Scientist: The target is the lipid/polyisoprenoid-binding YceI-like domain-containing protein from Flavobacteriaceae.

Target sequence: MKTLLTSILSVIFCTCITAQKDFDKAIVKISPKSELVIAGSTNVNKFNCRFNTELIGAPKNLEFTTDGDNLYFKSLALHLETRGFDCGHRKMNDDLWDLLQAQKYPEIVISVNRIKIISESYAKAYITVQMAGQSNKYSLPVKIDGKTYSGRFEMNIRDFGLEPPVKALGLIEVNEMIEVNFNLQTLVDIL

Starting minibinder sequence: QPAEDRTPAQNRRNVRMIVAGLEEAFAFFGMEKHFRAMMRELDAIDRARGALPEDAIALGKKYMKKYGPDAGVDYEWISRIMDELLARVTAA

Computed backbone of the complex, before any changes:
């Protein structure tokens, strides 16, 4: 059933451009079948850290306004437990959690500020990432395929005040550039 | 420093430094089981004739060549890293 993508697009078509301050409302649930992966590398290997999407939990209320091709969100955010990332083995998990200071900063927050609709199949998302006590903005293309929203973007961990780790007496160096990959399967009920 | 010029105490110190570096690398790659197996072989060499830092590197390369690819490790790069580790440790 293509009603979720159609539902989002139908809200855009139905909301007559009126410059109202009233919000359109919806409920969104992100399925545990979704994927969120941080891909990193060193000078000698590559690694993936996958978020446990069962932790994303309950449906979220969202409010948004429409202005032309743009959706502006009052409050649309994913709260990701920092310790919910799994890099495949305990030592790398410990290193990731220590790097991100998970004891002090137990959550990573990804806020969606604005989505610009390009077509039925593509949008551009404008997001804010809060991680390790710092906040940075990104924009990225998002592919829309029915109920599925996917994309990728790069982050430099130094933008969050983090130093790339080194191992083996400084001879193994973790790359400061990481790639975030996501495939979000959603259920959206327009209210 | 050439191997023939080192004292037994220098060899023991150098082996400890190499092993510490290898332990950290193996742990980072999730290869702790392989590190423990490598150490059993190194301990056998040590009991038989006293281990050299070159013995530890040779064993590290052996285990990385065999099991490193399964952990996503590029053998050509890690082999060069181990050569550099040996050079740095034995230059002191």
């Amino acid at each position: 059933m293509k009603t979720l993508l159609t539902s989002i697009l139908s809200v855009i078509f139905c909301t007559c451009i009126t410059a109202q301050k009233d919000f359109d409302k919806a409920i969104v649930k992100i399925s545990p079948k979704s994927e969120l992966v941080i891909a990193g590398s060193t000078n000698v290997n590559k690694f993936n850290c996958r978020f446990n999407t069962e932790l994303i939990g309950a449906p979220k209320n969202l409010e948004f306004t429409t202005d032309g091709d743009n959706l502006y969100f009052k409050s649309l955010a994913l709260h990701l437990e920092t310790r919910g990332f799994d890099c495949g083995h305990r030592k790398m998990n410990d290193d990731l959690w220590d790097l991100l200071q998970a004891q002090k900063y137990p959550e990573i927050v990804i806020s969606v500020n604005r989505i610009k609709i390009i077509s039925e199949s593509y949008a551009k998302a404008y997001i804010t990432v809060q991680m390790a006590g710092q906040s940075n903005k990104y924009s990225l293309p998002v592919k829309i395929d029915g109920k599925t929203y996917s994309g990728r973007f790069e982050m430099n961990i130094r933008d969050f005040g983090l130093e790339p780790p080194v191992k083996a007496l400084g001879l193994i160096e973790v790359n400061e550039m990481i790639e975030v990959n996501f495939n979000l399967q959603t259920l959206v009920d327009i209210l | 420093q050439p191997a023939e010029d080192r004292t037994p105490a220098q060899n023991r110190r150098n082996v400890r430094m190499i092993v510490a570096g290898l332990e950290e690398a193996f742990a980072f790659f999730g290869m702790e089981k392989h590190f423990r197996a490598m150490m059993r072989e190194l301990d056998a060499i040590d009991r038989a004739r006293g281990a050299l830092p070159e013995d530890a590197i040779a064993l590290g390369k052996k285990y990385m060549k065999k099991y490193g690819p399964d952990a996503g490790v590029d053998y050509e790069w890690i082999s060069r890293i181990m050569d550099e580790l040996l050079a740095r440790v034995t230059a002191a």

All structures and outcomes here are computed predictions, not measurements.

What does p.Arg88Val do in the binder's fourth helix?

Colleague: The calculation rates it about level with the starting design, which remains our reference. Arg88 rests against target Leu171, while the shorter valine makes no lasting contact, so that contact seems dispensable here.

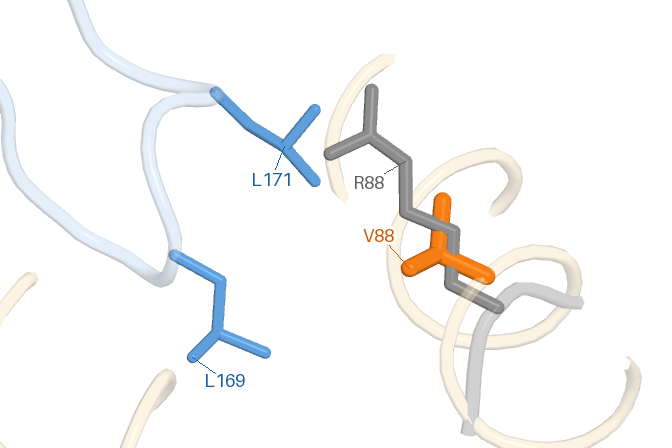
Replacement p.Arg88Val, with the old side chain gray, the new one orange, and target Leu169 and Leu171 blue. In every panel, a dashed line is a polar contact in that particular model; some don't hold up in repeat predictions, and the text doesn't count them.

Scientist: And p.Phe29His, in the first helix?

Colleague: That mutant is less likely to bind, by the model. Phe29 nestles against target Val44, Asn45 and Ile172, but with histidine the binder cannot be placed reliably. A smaller, more polar ring probably suits this largely nonpolar patch poorly.

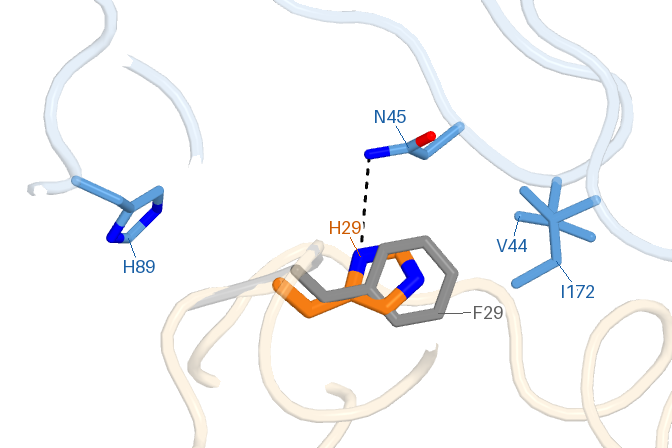
Replacement p.Phe29His with target Val44, Asn45, His89 and Ile172.

Scientist: What about p.Gly72Lys, in a binder loop?

Colleague: It is disfavored by the calculation. Gly72 only grazes target Val44, Asn45 and Lys46, and the lysine mutant has no dependable bound arrangement. The loop may need glycine's small size or backbone freedom.

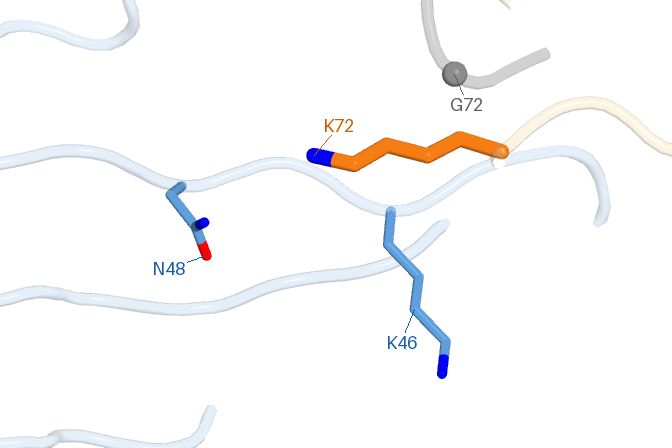
Replacement p.Gly72Lys with target Lys46 and Asn48.

Scientist: How does p.Glu24Asp fare in the first helix?

Colleague: It is about as likely to bind as the reference, by the model. Both acids lie against target Lys167 and hydrogen-bond to the backbone of target Ala168, so the shorter one apparently reaches far enough.

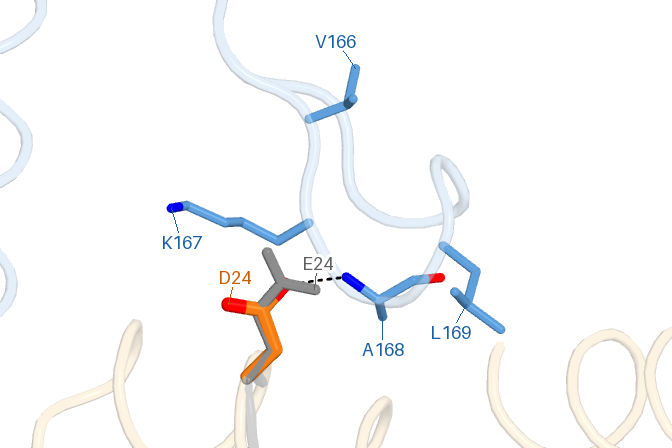
Replacement p.Glu24Asp with target Val166, Lys167, Ala168 and Leu169.

Scientist: Back in the loop, what happens with p.Gly72Gln?

Colleague: The calculation disfavors it. Glycine's light touch on the target again gives way to an uncertain placement. Glutamine is neutral, so charge alone cannot explain both results; crowding or backbone strain could.

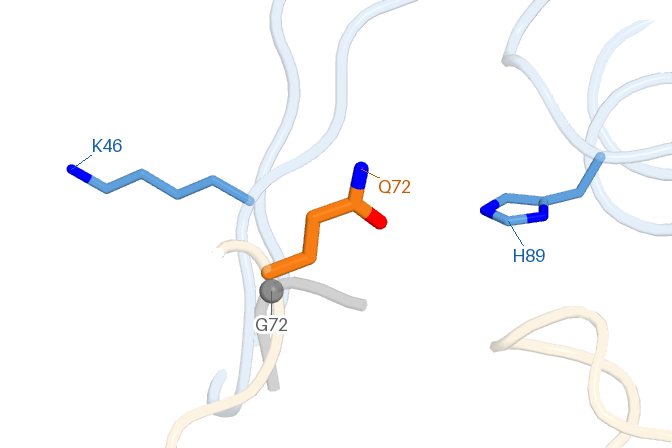
Replacement p.Gly72Gln with target Lys46 and His89.

Scientist: What if p.Glu24Asn removes the charge at position 24?

Colleague: The calculation has no real preference. Asparagine loses the contact with target Lys167 but keeps the hydrogen bond to the Ala168 backbone. That bond, shared by all three variants, may matter more than charge.

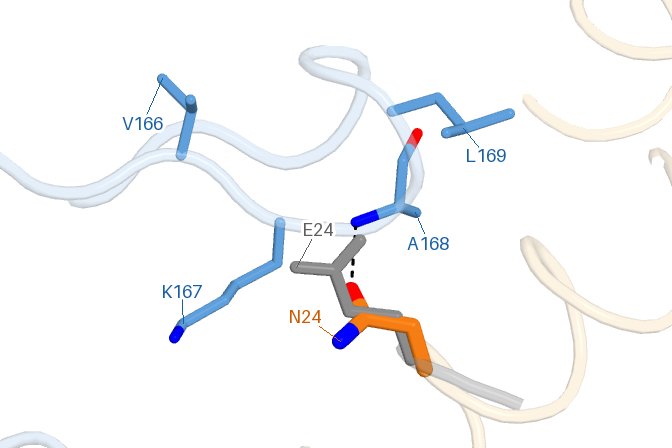
Replacement p.Glu24Asn with target Val166, Lys167, Ala168 and Leu169.

Scientist: And p.Glu32Asp, in the second helix?

Colleague: Predicted binding is essentially unchanged. Glu32 merely brushes target Lys91, and aspartate has no persistent partner, so there seems little to lose.

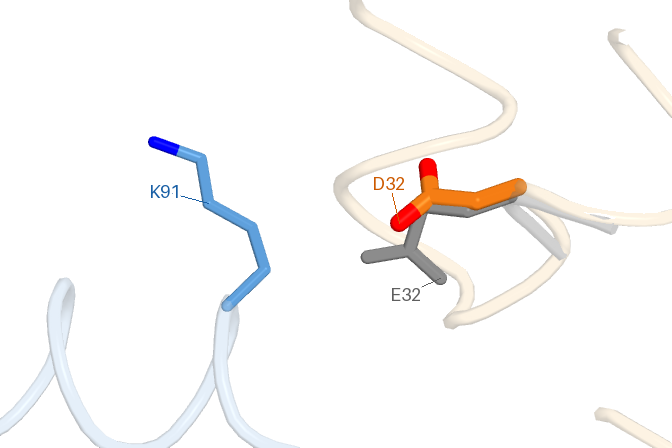
Replacement p.Glu32Asp with target Lys91.

Scientist: What comes of p.Phe29Asn?

Colleague: By the model, this mutant is less likely to bind. Where phenylalanine meets target Val44, Asn45 and Ile172, asparagine yields no convincing complex. Together with histidine, this suggests the position needs hydrophobic bulk.

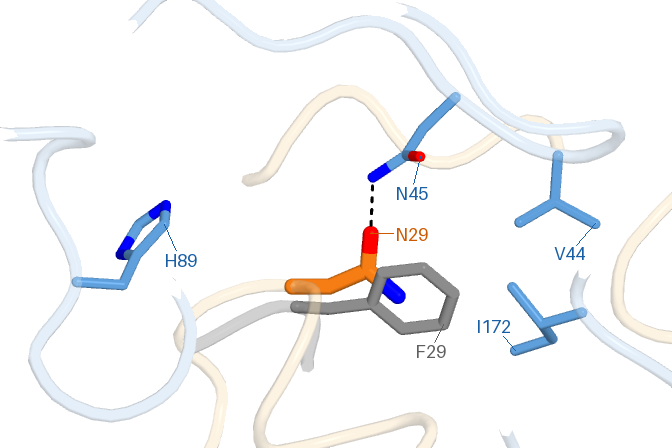
Replacement p.Phe29Asn with target Val44, Asn45, His89 and Ile172.

Scientist: Next door, how about p.Phe28Trp?

Colleague: It is neither favored nor disfavored. Phe28 sits against target Thr42, Met92 and Lys167. Tryptophan keeps the latter two and the backbone hydrogen bond to target His89, while trading Thr42 for Asp95 and Val174. The exchange appears to balance out.

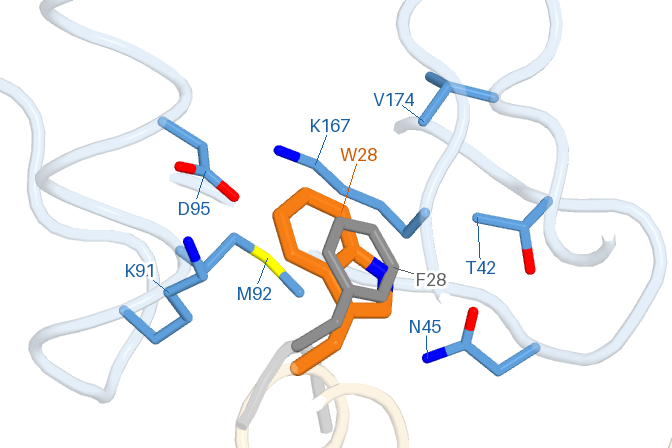
Replacement p.Phe28Trp with target residues including Thr42, Met92, Asp95, Lys167 and Val174.

Scientist: What does p.Ala3Arg do, in the loop near the binder's amino terminus?

Colleague: It leaves the prediction about where it was. Neither residue holds a contact with the target, and the starting design is still the reference.

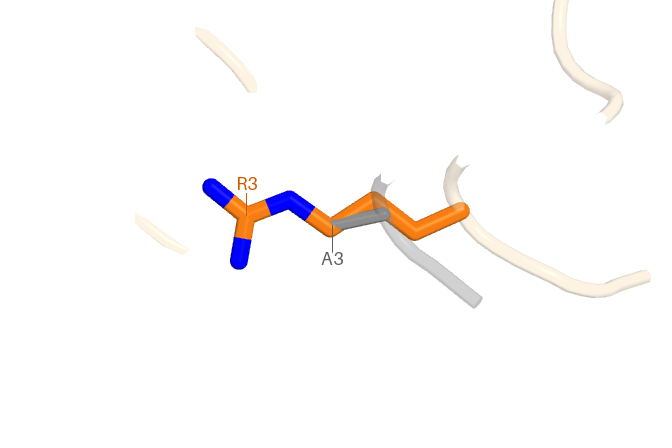
Replacement p.Ala3Arg, with no target residue close enough to draw.

Scientist: And p.Ile81Arg, in the fourth helix?

Colleague: This mutant is far more likely to bind, by the model, and becomes the reference. Arginine leans on target Leu171 as isoleucine does, plausibly through the nonpolar stem below its charged tip. Elsewhere, binder Glu24 gains contact and a salt bridge with target Lys91, while approaching the like-charged target Asp95. Binder Glu84 and Arg88 come away from Leu171. The new salt bridge may contribute, but the contact at position 81 does not itself explain so large a gain.

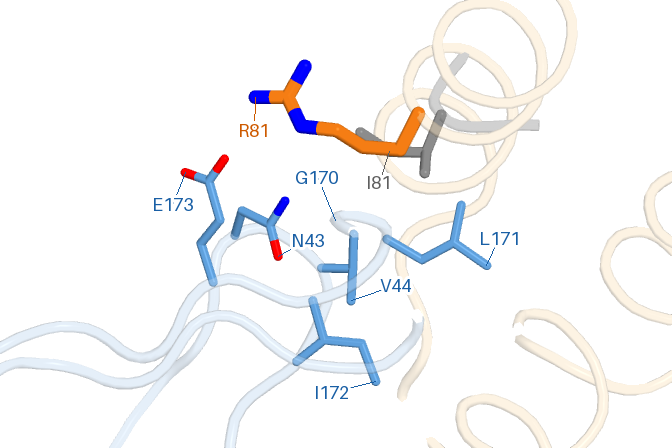
Replacement p.Ile81Arg with target Asn43, Val44, Gly170, Leu171, Ile172 and Glu173.

Scientist: With Arg81 in place, what does p.Met82Phe do on the same helix?

Colleague: The calculation strongly disfavors it. Methionine only skims target Leu171, whereas phenylalanine presses against it, but binder Glu24 loses its salt bridge to target Lys91 and moves away from Asp95. The rigid ring may shift how the binder sits, so closer local contact need not help the whole interface.

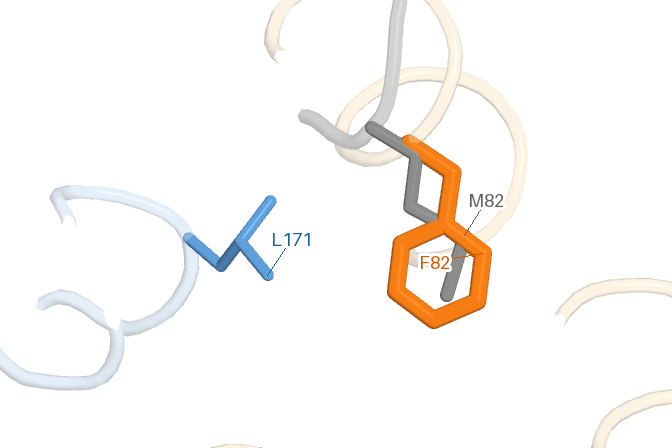
Replacement p.Met82Phe with target Leu171.

Scientist: How about p.Ile78Trp, a helical turn earlier?

Colleague: That one is much less likely to bind, by the model. Ile78 lies against target Val44, while tryptophan goes to target Leu171 instead. Binder Ala25 picks up target Ile172, and binder Glu24 again leaves target Lys91 and Asp95. The bulky ring seems to rearrange the interface at the cost of its own position's contact with Val44.

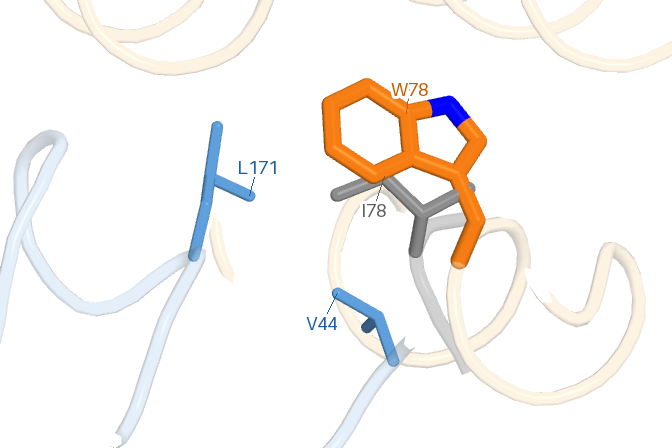
Replacement p.Ile78Trp with target Val44 and Leu171.

Scientist: And its neighbor, p.Trp77Glu?

Colleague: It is strongly favored by the calculation, and joins Arg81 in the new reference. Trp77 contacts target Val44; glutamate keeps that contact and adds target Asn43. A flexible, polar side chain may fit beside that asparagine better than a large ring does, though the added contact may not be the whole explanation.

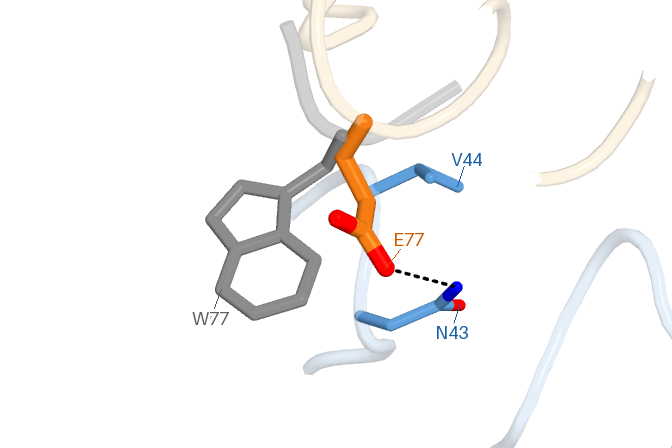
Replacement p.Trp77Glu with target Asn43 and Val44.

Scientist: On that background, what happens with p.Met17Trp in the first helix?

Colleague: Binding becomes far less likely, by the model. Either residue only brushes target Leu169, but binder Phe28 loses target Lys167, and binder Phe29 loses target Ile172. Extra bulk at the edge may disturb how that target loop meets both rings.

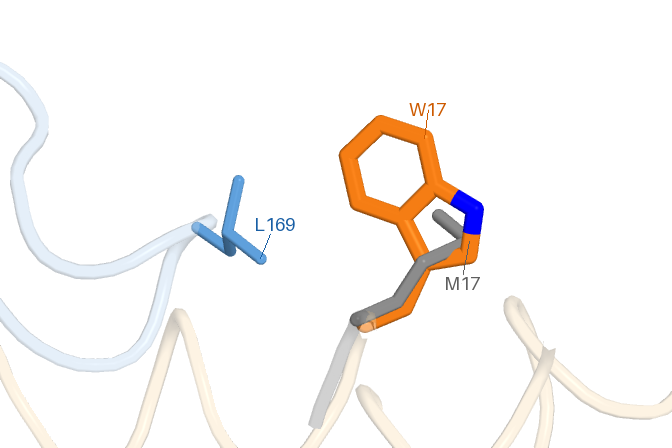
Replacement p.Met17Trp with target Leu169.

Scientist: How does p.Phe28Trp fare with Glu77 and Arg81 present?

Colleague: Here the calculation disfavors it. In this reference, Phe28 touches target Thr42, Met92, Lys167 and Ile172. Tryptophan gives up Lys167 and adds target Phe47 and Asp95. It keeps Lys167 in the earlier, neutral mutant, so that loss may be the difference. A replacement tolerated in one background can be costly in another.

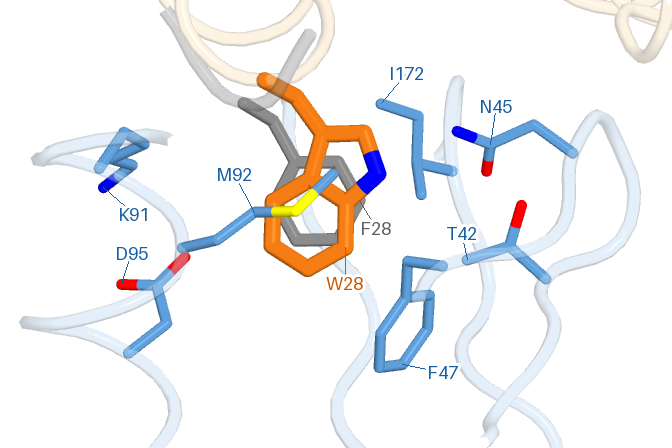
Replacement p.Phe28Trp with target residues including Thr42, Phe47, Met92, Asp95 and Ile172.

Scientist: Which design comes out best overall?

Colleague: The p.Trp77Glu/p.Ile81Arg mutant, which is far more likely to bind than the starting design, by the model, and has a confidently predicted interface.

Its sequence is: QPAEDRTPAQNRRNVRMIVAGLEEAFAFFGMEKHFRAMMRELDAIDRARGALPEDAIALGKKYMKKYGPDAGVDYEEISRRMDELLARVTAA

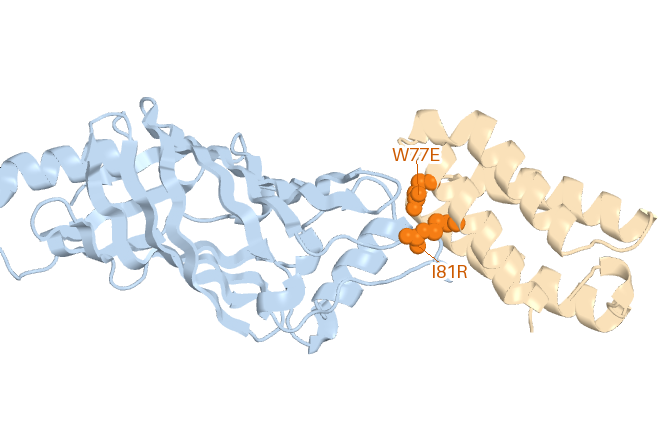
The whole final complex, with the target pale blue, the binder pale orange, and the side chains from p.Trp77Glu/p.Ile81Arg as orange spheres.

Scientist: So what does this target want from a binder?

Colleague: The predictions favor nonpolar cover for the target loops around Val44 and Leu171, with polar partners alongside. On the binder's first helix, they favor phenylalanine at 28, against target Thr42, Met92, Lys167 and Ile172, and at 29, against target Val44, Asn45 and Ile172. Binder Ala27 rests on target Lys91. Position 24 suits a side chain that hydrogen-bonds to the target's Ala168 backbone. Glutamate, aspartate and asparagine all serve in the starting background, and in the best design Glu24 forms its salt bridge with target Lys167 rather than Lys91.

Binder Asp74 makes a backbone-to-backbone hydrogen bond with target Val44, which binder Ile78 also covers. Binder Met82 and Leu85 meet target Leu171, with Leu85 also reaching Leu169. Beside these, the predictions favor long, charged side chains: glutamate at 77, against target Asn43 and Val44, and arginine at 81, which in the best design forms a salt bridge with target Glu173 and a hydrogen bond to the Gly170 backbone.

On the binder, the predictions argue against smaller polar residues at 29, long side chains in place of Gly72, and bulky aromatic replacements at 17, 78 and 82, as well as tryptophan at 28 once Glu77 and Arg81 are present.